Changes to a minibinder against a Bacteroidota sigma factor

The target is an RNA polymerase sigma factor from Bacteroidota, possibly a single domain of it.

Target sequence: MNNEKLINRFIDGDKTAINDLYTEYSPRLYRFAMAYLKSESEVLDIVQEVFVNVWVNRNKLKKDSNLDAYLFTVAKNTIVSVFRKKLSEKDYLEHLKNKTITNSIDTESQFNYNQLSDKLNDLVEQLPPQRKKIYQLSKEQGLANKTIAAELGISVKTVEDHLSKASKFIKKHLTEYGFLALLFIDLFINSK

Starting binder: SLKKMKKFAKKLKKEVLSAAKKLIDYLENNPEIAEVFKDDFGKLKRFYQFVQEVYPDFDTEQEIKRLILLLNAFARIIKDLIRLIKAYLKAKQ

Computed backbone of the complex, before any changes:
């Protein structure tokens, strides 16, 4: 599918372009979100939210925009928002039980989310170039290991090895950020 | 059958849009609550706009199935936001 032609139809508000976007990207977005979340219903909801967001904000796109990168950036931000909301809900419920602690916890929880996201991005940037590319294709763009192997001209086993090493590196360096980092690692790094 | 799926989707669309409209109206009339939940309020309005713009009509099996998935996601957003607002109001007492 020609990305430039599809993006032009989409920017112009052609709702038949939504059908083509859904067909092209829905399986990839599903796989991408499943790598980070354990609930199929949450994943399906995130896929819908991505398409809603992209449609409503279509006027912000230009014909030279990278539609792949935009869609997966929106998906990543949506997944992070779901994660942050779950932890904020927990902190809010603790506020109902103990009024002394809540403002500190809410502020610290929000700060830790932003720090975790920034730290993850920094750690991904520290990966060796091929490992970084494989990690991004798998975890950020939702490509299957066989597809990554074919695109890069390497074995599926080599792709798996790179992903395992990337996950171990990121996990090791994120555990320093305490309990919230452990939840983030469990949701975003260890999910397959 | 396709006729049964379309009838179900029409009913679901009507019910979800009605609930969404009531919640939007509530938040517009209660701006201090809307500010607390401004991100959720924005999401609510975006879903409402999307359904209105993309699915005013739907005839194919693909359209109907996609609409049902969308409406289920929208219903969960509404339900979760109502729950959070109730918890917030209870905590203020």
């Amino acid at each position: 599918m020609n990305n430039e032609k599809l993006i032009n139809r989409f920017i112009d508000g052609d709702k038949t372009a939504i059908n083509d976007l859904y067909t092209e990207y829905s399986p990839r977005l599903y796989r991408f979100a499943m790598a980070y979340l354990k609930s199929e219903s949450e994943v399906l909801d995130i896929v819908q939210e991505v398409f809603v967001n992209v449609w409503v904000n279509r006027n912000k796109l230009k014909k030279d925009s990278n539609l792949d990168a935009y869609l997966f950036t929106v998906a990543k931000n949506t997944i992070v928002s779901v994660f942050r909301k779950k932890l904020s809900e927990k902190d809010y419920l603790e506020h109902l039980k103990n009024k002394t602690i809540t403002n500190s916890i809410d502020t610290e929880s929000q700060f830790n989310y932003n720090q975790l996201s920034d730290k993850l991005n920094d750690l991904v940037e520290q990966l060796p170039p091929q490992r970084k590319k494989i990690y991004q294709l798998s975890k950020e763009q939702g490509l299957a290991n066989k597809t990554i192997a074919a695109e890069l001209g390497i074995s599926v086993k080599t792709v798996e090895d790179h992903l395992s090493k990337a996950s171990k590196f990121i996990k090791k360096h994120l555990t320093e950020y305490g309990f919230l980092a452990l939840l983030f690692i469990d949701l975003f790094i260890n999910s397959k | 059958s396709l006729k049964k799926m379309k009838k179900f989707a029409k009913k679901l669309k009507k019910e979800v849009l009605s609930a969404a409209k009531k919640l939007i109206d509530y938040l517009e009339n209660n701006p201090e609550i809307a500010e607390v939940f401004k991100d959720d309020f924005g999401k609510l309005k975006r879903f409402y706009q999307f359904v209105q713009e993309v699915y005013p009509d739907f005839d194919t099996e693909q359209e109907i199935k996609r609409l049902i998935l969308l409406l289920n996601a929208f219903a969960r957003i509404i339900k979760d936001l109502i729950r959070l607002i109730k918890a917030y109001l209870k905590a203020k007492q």

The structures and the effect of every change come from computational predictions, not from measurements.

What happens when binder phenylalanine 50, in helix 2, is changed to aspartate?

Prediction: The variant ranks far lower than the starting design, which remains the incumbent, or best so far. Phe50 rests against target Val52 and Trp55, whereas the Asp50 binder cannot be placed reliably. A short, charged side chain probably suits this hydrophobic patch poorly.

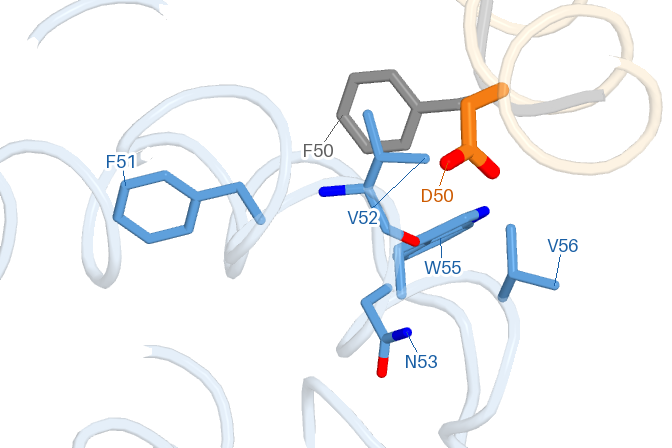
Phenylalanine 50 (old, gray) to aspartate (new, orange), overlaid on the earlier pose, with target Val52, Trp55 and their neighbors in blue. The close-ups each come from a single predicted structure, whose polar contacts are dashed; the text goes by what most predictions agree on, which may be fewer bonds.

How does changing binder valine 54 to tryptophan, also in helix 2, fare?

Prediction: The calculation disfavors it. Val54 lies against target Trp55, and with tryptophan no dependable binding arrangement emerges. The bulky indole may not fit the space that valine occupies.

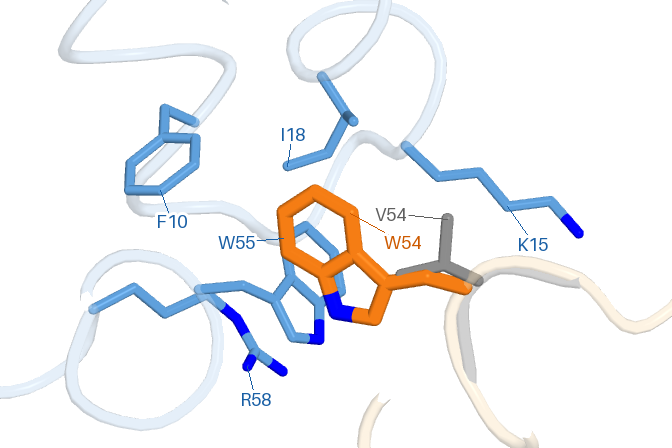
Valine 54 to tryptophan on the earlier pose, with target Lys15, Ile18 and Trp55.

What follows from changing arginine 66 to leucine in binder helix 3?

Prediction: This ranks much lower. Arg66 hydrogen bonds to target Asn19 and Thr23 and leans on Tyr22, while the variant's placement is uncertain. Leucine is shorter and its side chain cannot form hydrogen bonds, so the change likely removes a polar anchor.

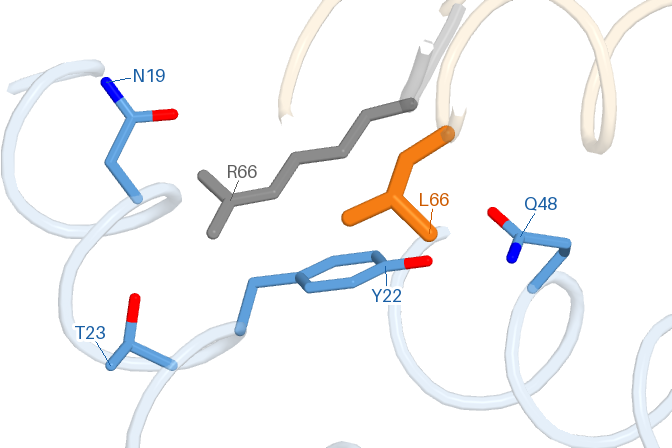
Arginine 66 to leucine on the earlier pose, with target Asn19, Tyr22 and Thr23.

Where does the binder rank after changing leucine 84 to histidine, late in helix 3?

Prediction: It ranks higher and becomes the incumbent. Leu84 touches target Glu89, but His84 has no consistent partner. The binder shifts, so that its Arg46 hydrogen bonds to target Asn53, its Glu53 packs against target Trp55, and its Val54 reaches target Ile18. Binder Arg76 stops packing against target Asp45. The benefit may come from this repositioning, or from removing a hydrophobic group beside a charged one.

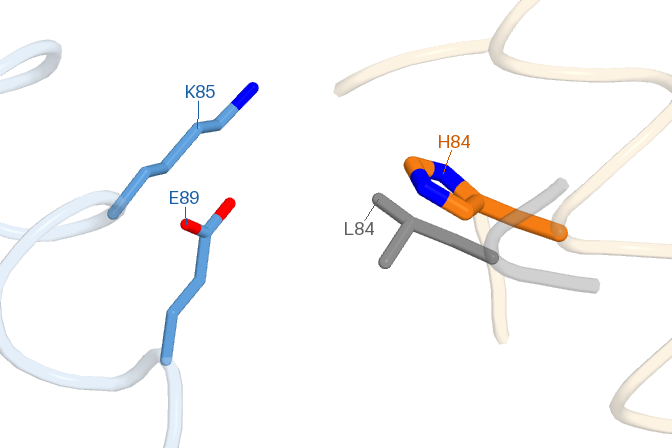
Leucine 84 to histidine, with target Lys85 and Glu89.

What is the effect of changing glutamate 53 to phenylalanine in binder helix 2?

Prediction: The change is disfavored. Glu53 packs against and hydrogen bonds to target Trp55 and forms a salt bridge with target Arg58. Phe53 offers only packing, against target Lys15 and Trp55. Binder helix 3 gains contacts with target Asp45, Gln48 and Tyr92, but binder Arg46 loses its hydrogen bond to target Asn53 and binder Gln49 leaves target Val56. The added packing apparently cannot replace the polar interactions.

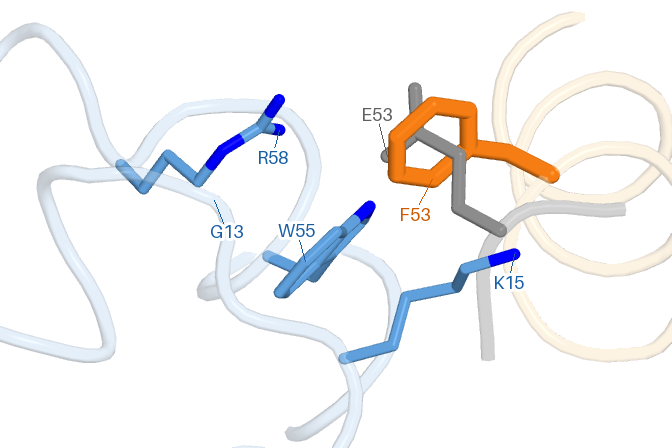
Glutamate 53 to phenylalanine, with target Lys15, Trp55 and Arg58.

How does the calculation treat a change of phenylalanine 47 to valine in binder helix 2?

Prediction: It strongly disfavors the variant. Phe47 lies across target Glu49 and Val52, and no trustworthy complex is found with Val47. The short, branched valine may lack the reach to cover this surface.

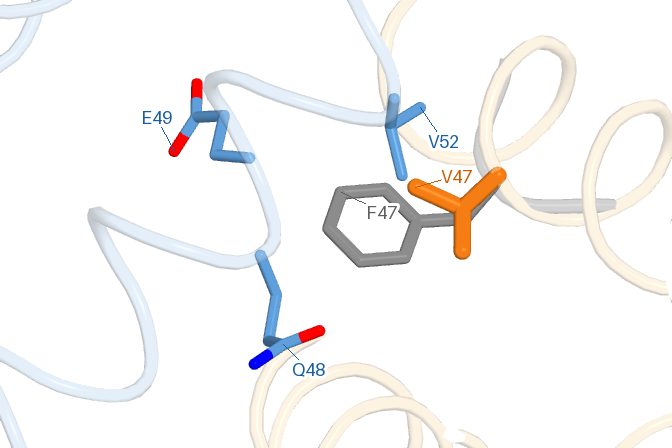
Phenylalanine 47 to valine on the earlier pose, with target Gln48, Glu49 and Val52.

What if binder phenylalanine 47 is changed to histidine?

Prediction: This variant is favored, and His47 joins His84 in the incumbent. Histidine keeps the packing against target Glu49 and Val52. As the pose moves, binder Arg46 trades its hydrogen bond to target Asn53 for simple contact, and binder Val54 leaves target Ile18. A polar ring may suit the neighboring glutamate better while still covering the valine, though the contacts alone do not establish this.

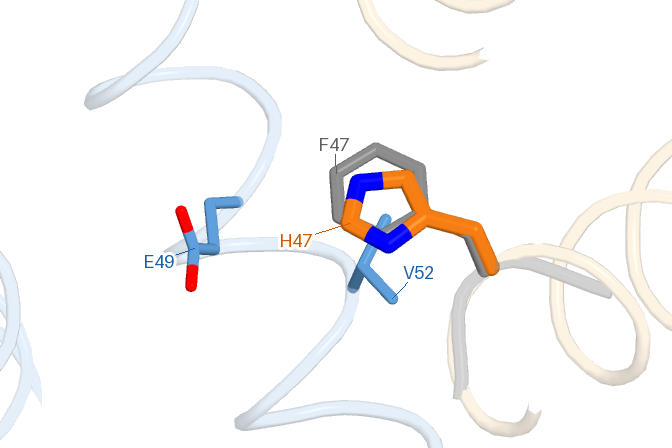
Phenylalanine 47 to histidine, the old binder overlaid on the new pose, with target Glu49 and Val52.

How does changing binder phenylalanine 50 to leucine compare with the incumbent?

Prediction: Leucine ranks lower. In the incumbent, Phe50 touches target Ile18, Val52 and Trp55. Leu50, in a shifted pose, keeps Val52 and Trp55 but misses Ile18. Hydrophobic character alone seems insufficient without the reach to span the patch.

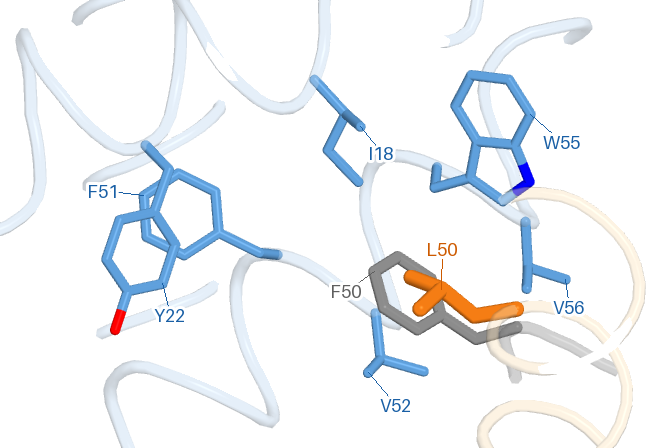
Phenylalanine 50 to leucine, with target Ile18, Val52 and Trp55.

What results from changing binder histidine 47 to phenylalanine together with lysine 92 to threonine, at the end of helix 3?

Prediction: The pair ranks far below the incumbent. Either ring at position 47 contacts target Glu49 and Val52, and neither residue at 92 has a lasting target contact. The binder shifts, and its Arg46 returns from packing against target Asn53 to hydrogen bonding with it. Losing the polar ring is a plausible cause, but this variant cannot separate the two changes.

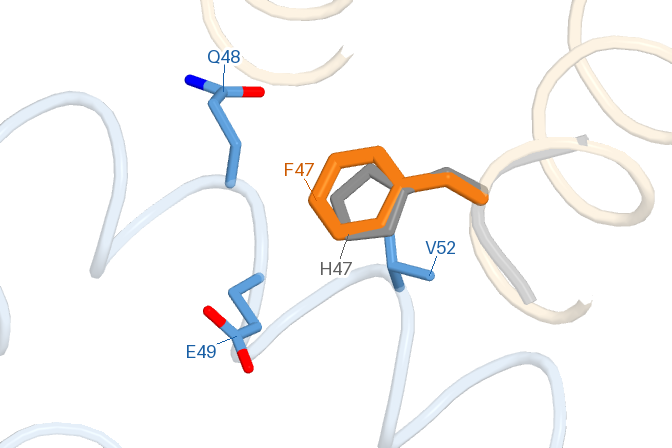
Histidine 47 to phenylalanine, the old binder overlaid on the new pose, with target Gln48, Glu49 and Val52.

Where does a change of binder phenylalanine 50 to methionine rank?

Prediction: It ranks about level, so the incumbent keeps Phe50. Met50 retains target Ile18, Val52 and Trp55 and adds Phe51, while a shift brings binder Leu69 against target Gln48. A long, flexible hydrophobic side chain appears able to stand in for the ring.

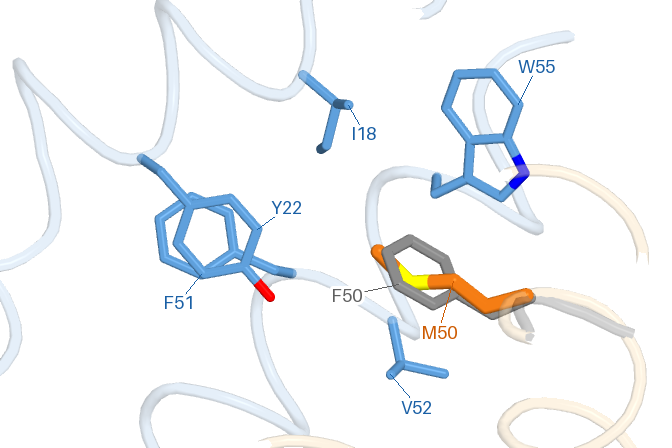
Phenylalanine 50 to methionine, the old binder overlaid on the new pose, with target Ile18, Phe51, Val52 and Trp55.

What does changing alanine 19 to methionine in binder helix 1 do?

Prediction: The ranking is essentially unchanged, and the change is not kept. Although the pose moves, neither residue holds a contact with the target, which probably explains the indifference.

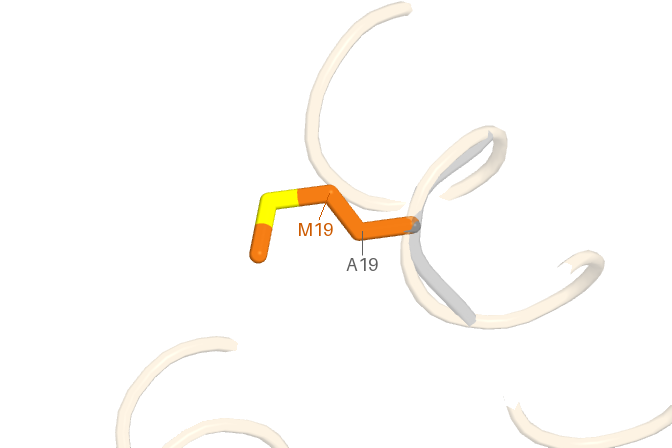
Alanine 19 to methionine, the old binder overlaid on the new pose, with no target residue near enough to draw.

How does the binder fare with a change of alanine 73 to serine in helix 3?

Prediction: The calculation favors it, and Ser73 is carried forward. Ala73 only grazes target Asp45, whereas Ser73 hydrogen bonds to it. Elsewhere, binder Arg46 stops packing against target Asn53. The hydroxyl likely helps by giving the carboxylate a partner with little added bulk.

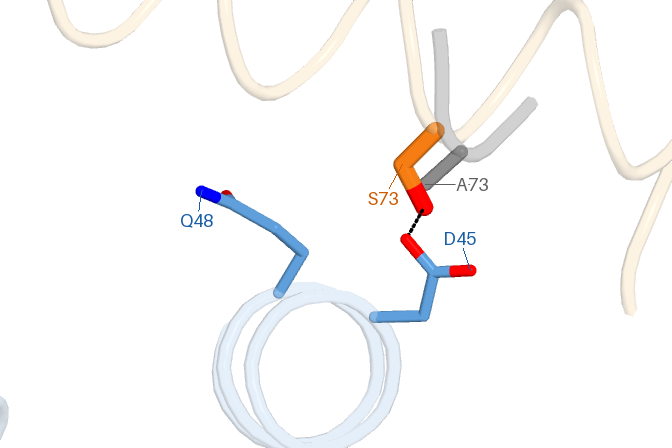
Alanine 73 to serine, with target Asp45 and Gln48.

What happens on changing both arginine 46 to serine and glutamate 53 to leucine in binder helix 2?

Prediction: Together they are heavily disfavored. Arg46 rests on target Val56, while Ser46 merely brushes Val52 and Val56. Leu53 hardly reaches target Trp55 and lacks the glutamate's hydrogen bond to it and salt bridge to target Arg58. Binder Gln49 also loses target Val56. Both changes thin the interface, so neither can be assigned the whole loss.

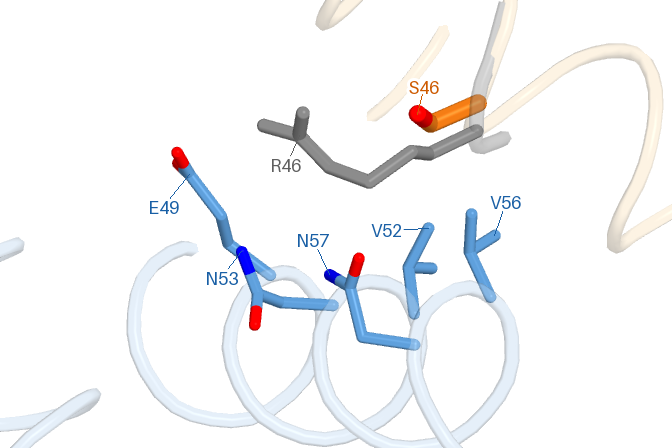
Arginine 46 to serine, with target Val52, Asn53 and Val56.

What comes of changing leucine 70 to arginine in binder helix 3?

Prediction: The variant ranks much lower. Leu70 sits against target Gln48. Arg70 keeps that contact and adds target Val52, and binder His47 gains a hydrogen bond to target Glu49. These gains do not explain the drop. One possibility is the cost of partly burying a charge with no salt bridge to offset it.

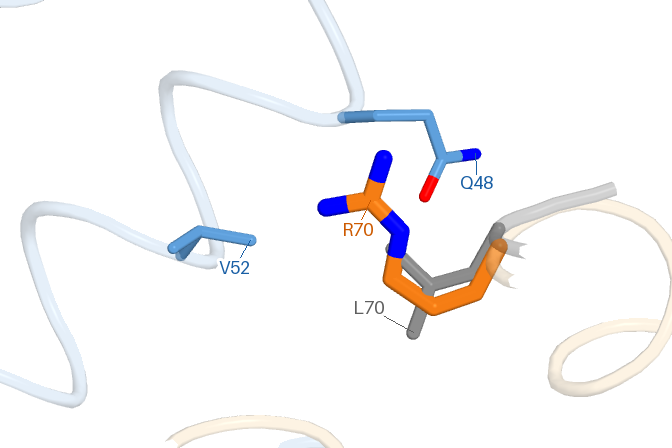
Leucine 70 to arginine, with target Gln48 and Val52.

How does a change of binder valine 54 to isoleucine rank?

Prediction: It roughly ties with the incumbent, and Val54 stays. Valine here contacts target Ile18 and Trp55. Isoleucine keeps both and adds target Lys15, which also gains a backbone hydrogen bond with binder Glu53. The site seems to tolerate a little more bulk, though not as much as tryptophan brings.

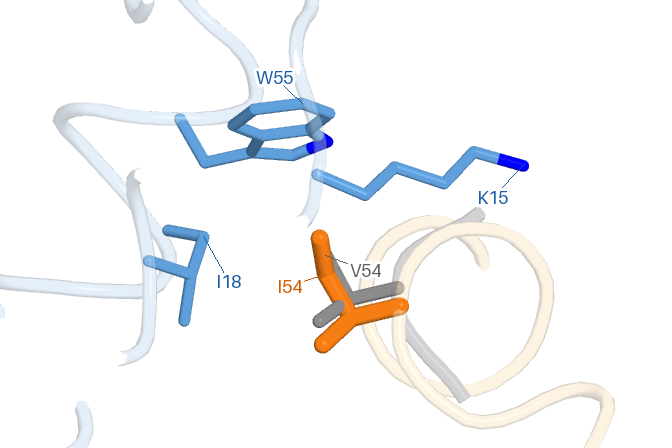
Valine 54 to isoleucine, with target Lys15, Ile18 and Trp55.

What if binder histidine 47 is changed to phenylalanine on its own?

Prediction: The calculation disfavors this by a wide margin. Phe47 keeps the histidine's contacts with target Glu49 and Val52 and adds Gln48, while binder Arg46 gains a hydrogen bond to target Asn53. The contacts do not account for the loss, but it arises without any change at position 92. This supports the inference that a polar ring suits the site beside target Glu49.

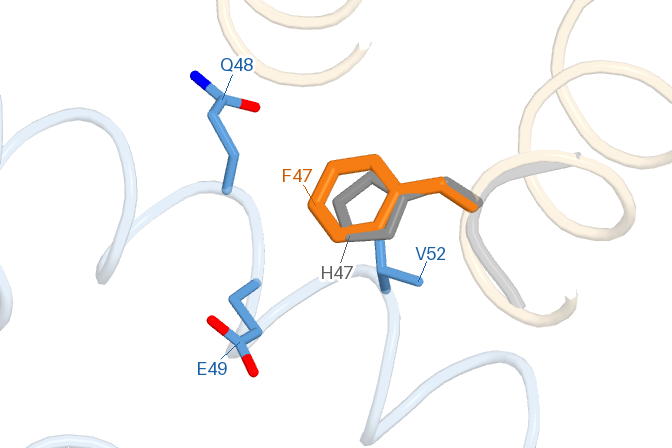
Histidine 47 to phenylalanine, the old binder overlaid on the new pose, with target Gln48, Glu49 and Val52.

What is the effect of changing alanine 87 to glycine, late in binder helix 3?

Prediction: The change is about neutral and is not adopted. Neither residue engages the target consistently. Glycine tends to destabilize helices, but no clear penalty appears here.

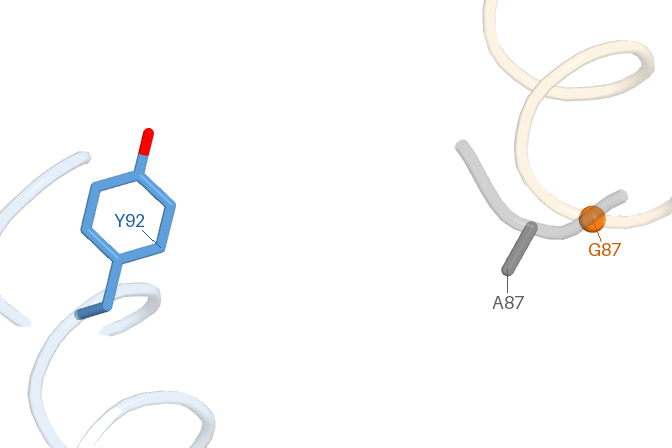
Alanine 87 to glycine, with target Tyr92.

How does the binder fare on changing phenylalanine 50 to tyrosine in helix 2 along with leucine 69 to alanine in helix 3?

Prediction: This variant ranks higher and becomes the incumbent. In a shifted pose, Tyr50 keeps target Ile18, Val52 and Trp55 and adds Phe51. Leu69 skims target Tyr22 and Gln48, and Ala69 skims only Gln48. Fuller coverage of the hydrophobic patch may help, as may the room freed at position 69, but neither change is tested alone.

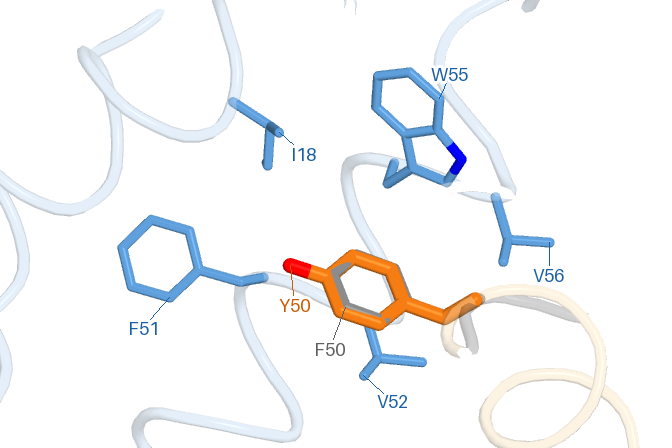
Phenylalanine 50 to tyrosine, with target Ile18, Phe51, Val52 and Trp55.

That variant is the best overall and ranks far above the start in the calculation. It carries phenylalanine 47 to histidine, phenylalanine 50 to tyrosine, leucine 69 to alanine, alanine 73 to serine and leucine 84 to histidine. Its interface, formed by binder helices 2 and 3, is predicted with confidence.

Final binder: SLKKMKKFAKKLKKEVLSAAKKLIDYLENNPEIAEVFKDDFGKLKRHYQYVQEVYPDFDTEQEIKRLIALLNSFARIIKDLIRHIKAYLKAKQ

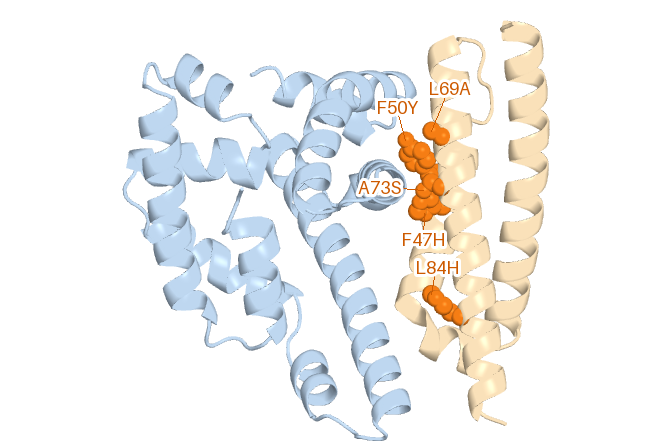
The final complex, with the target in pale blue, the binder in pale orange and the side chains that differ from the start as orange spheres.

Against this target, the predictions favor a hydrophobic center flanked by well-matched polar groups. Binder position 50 needs a large, mostly nonpolar side chain that spans target Ile18, Val52 and Trp55. Phenylalanine and methionine do about equally well, and tyrosine is favored when paired with Ala69. Beside it, valine or isoleucine suits position 54. At position 47, against target Glu49 and Val52, histidine is preferred to both phenylalanine and valine.

Around that center, the predictions favor binder Glu53 for target Trp55 and Arg58, binder Arg66 for target Asn19, Tyr22 and Thr23, and binder Ser73 for target Asp45. Histidine is preferred to leucine at binder position 84 despite having no regular partner. The final model also has binder Arg46 and Gln49 against target Val56, binder Leu70 against target Gln48, and salt bridges from binder Asp40, Lys43 and Arg76 to target Lys85, Glu49 and Asp45, respectively, although no variant tests these bridges.

The calculation disfavors aspartate or leucine at binder position 50, tryptophan at 54, arginine at 70, and hydrophobic replacements for Glu53 or Arg66. Extra contacts are no guarantee of a higher rank, and the predictions appear to reward side chains whose size and polarity match the surface they face.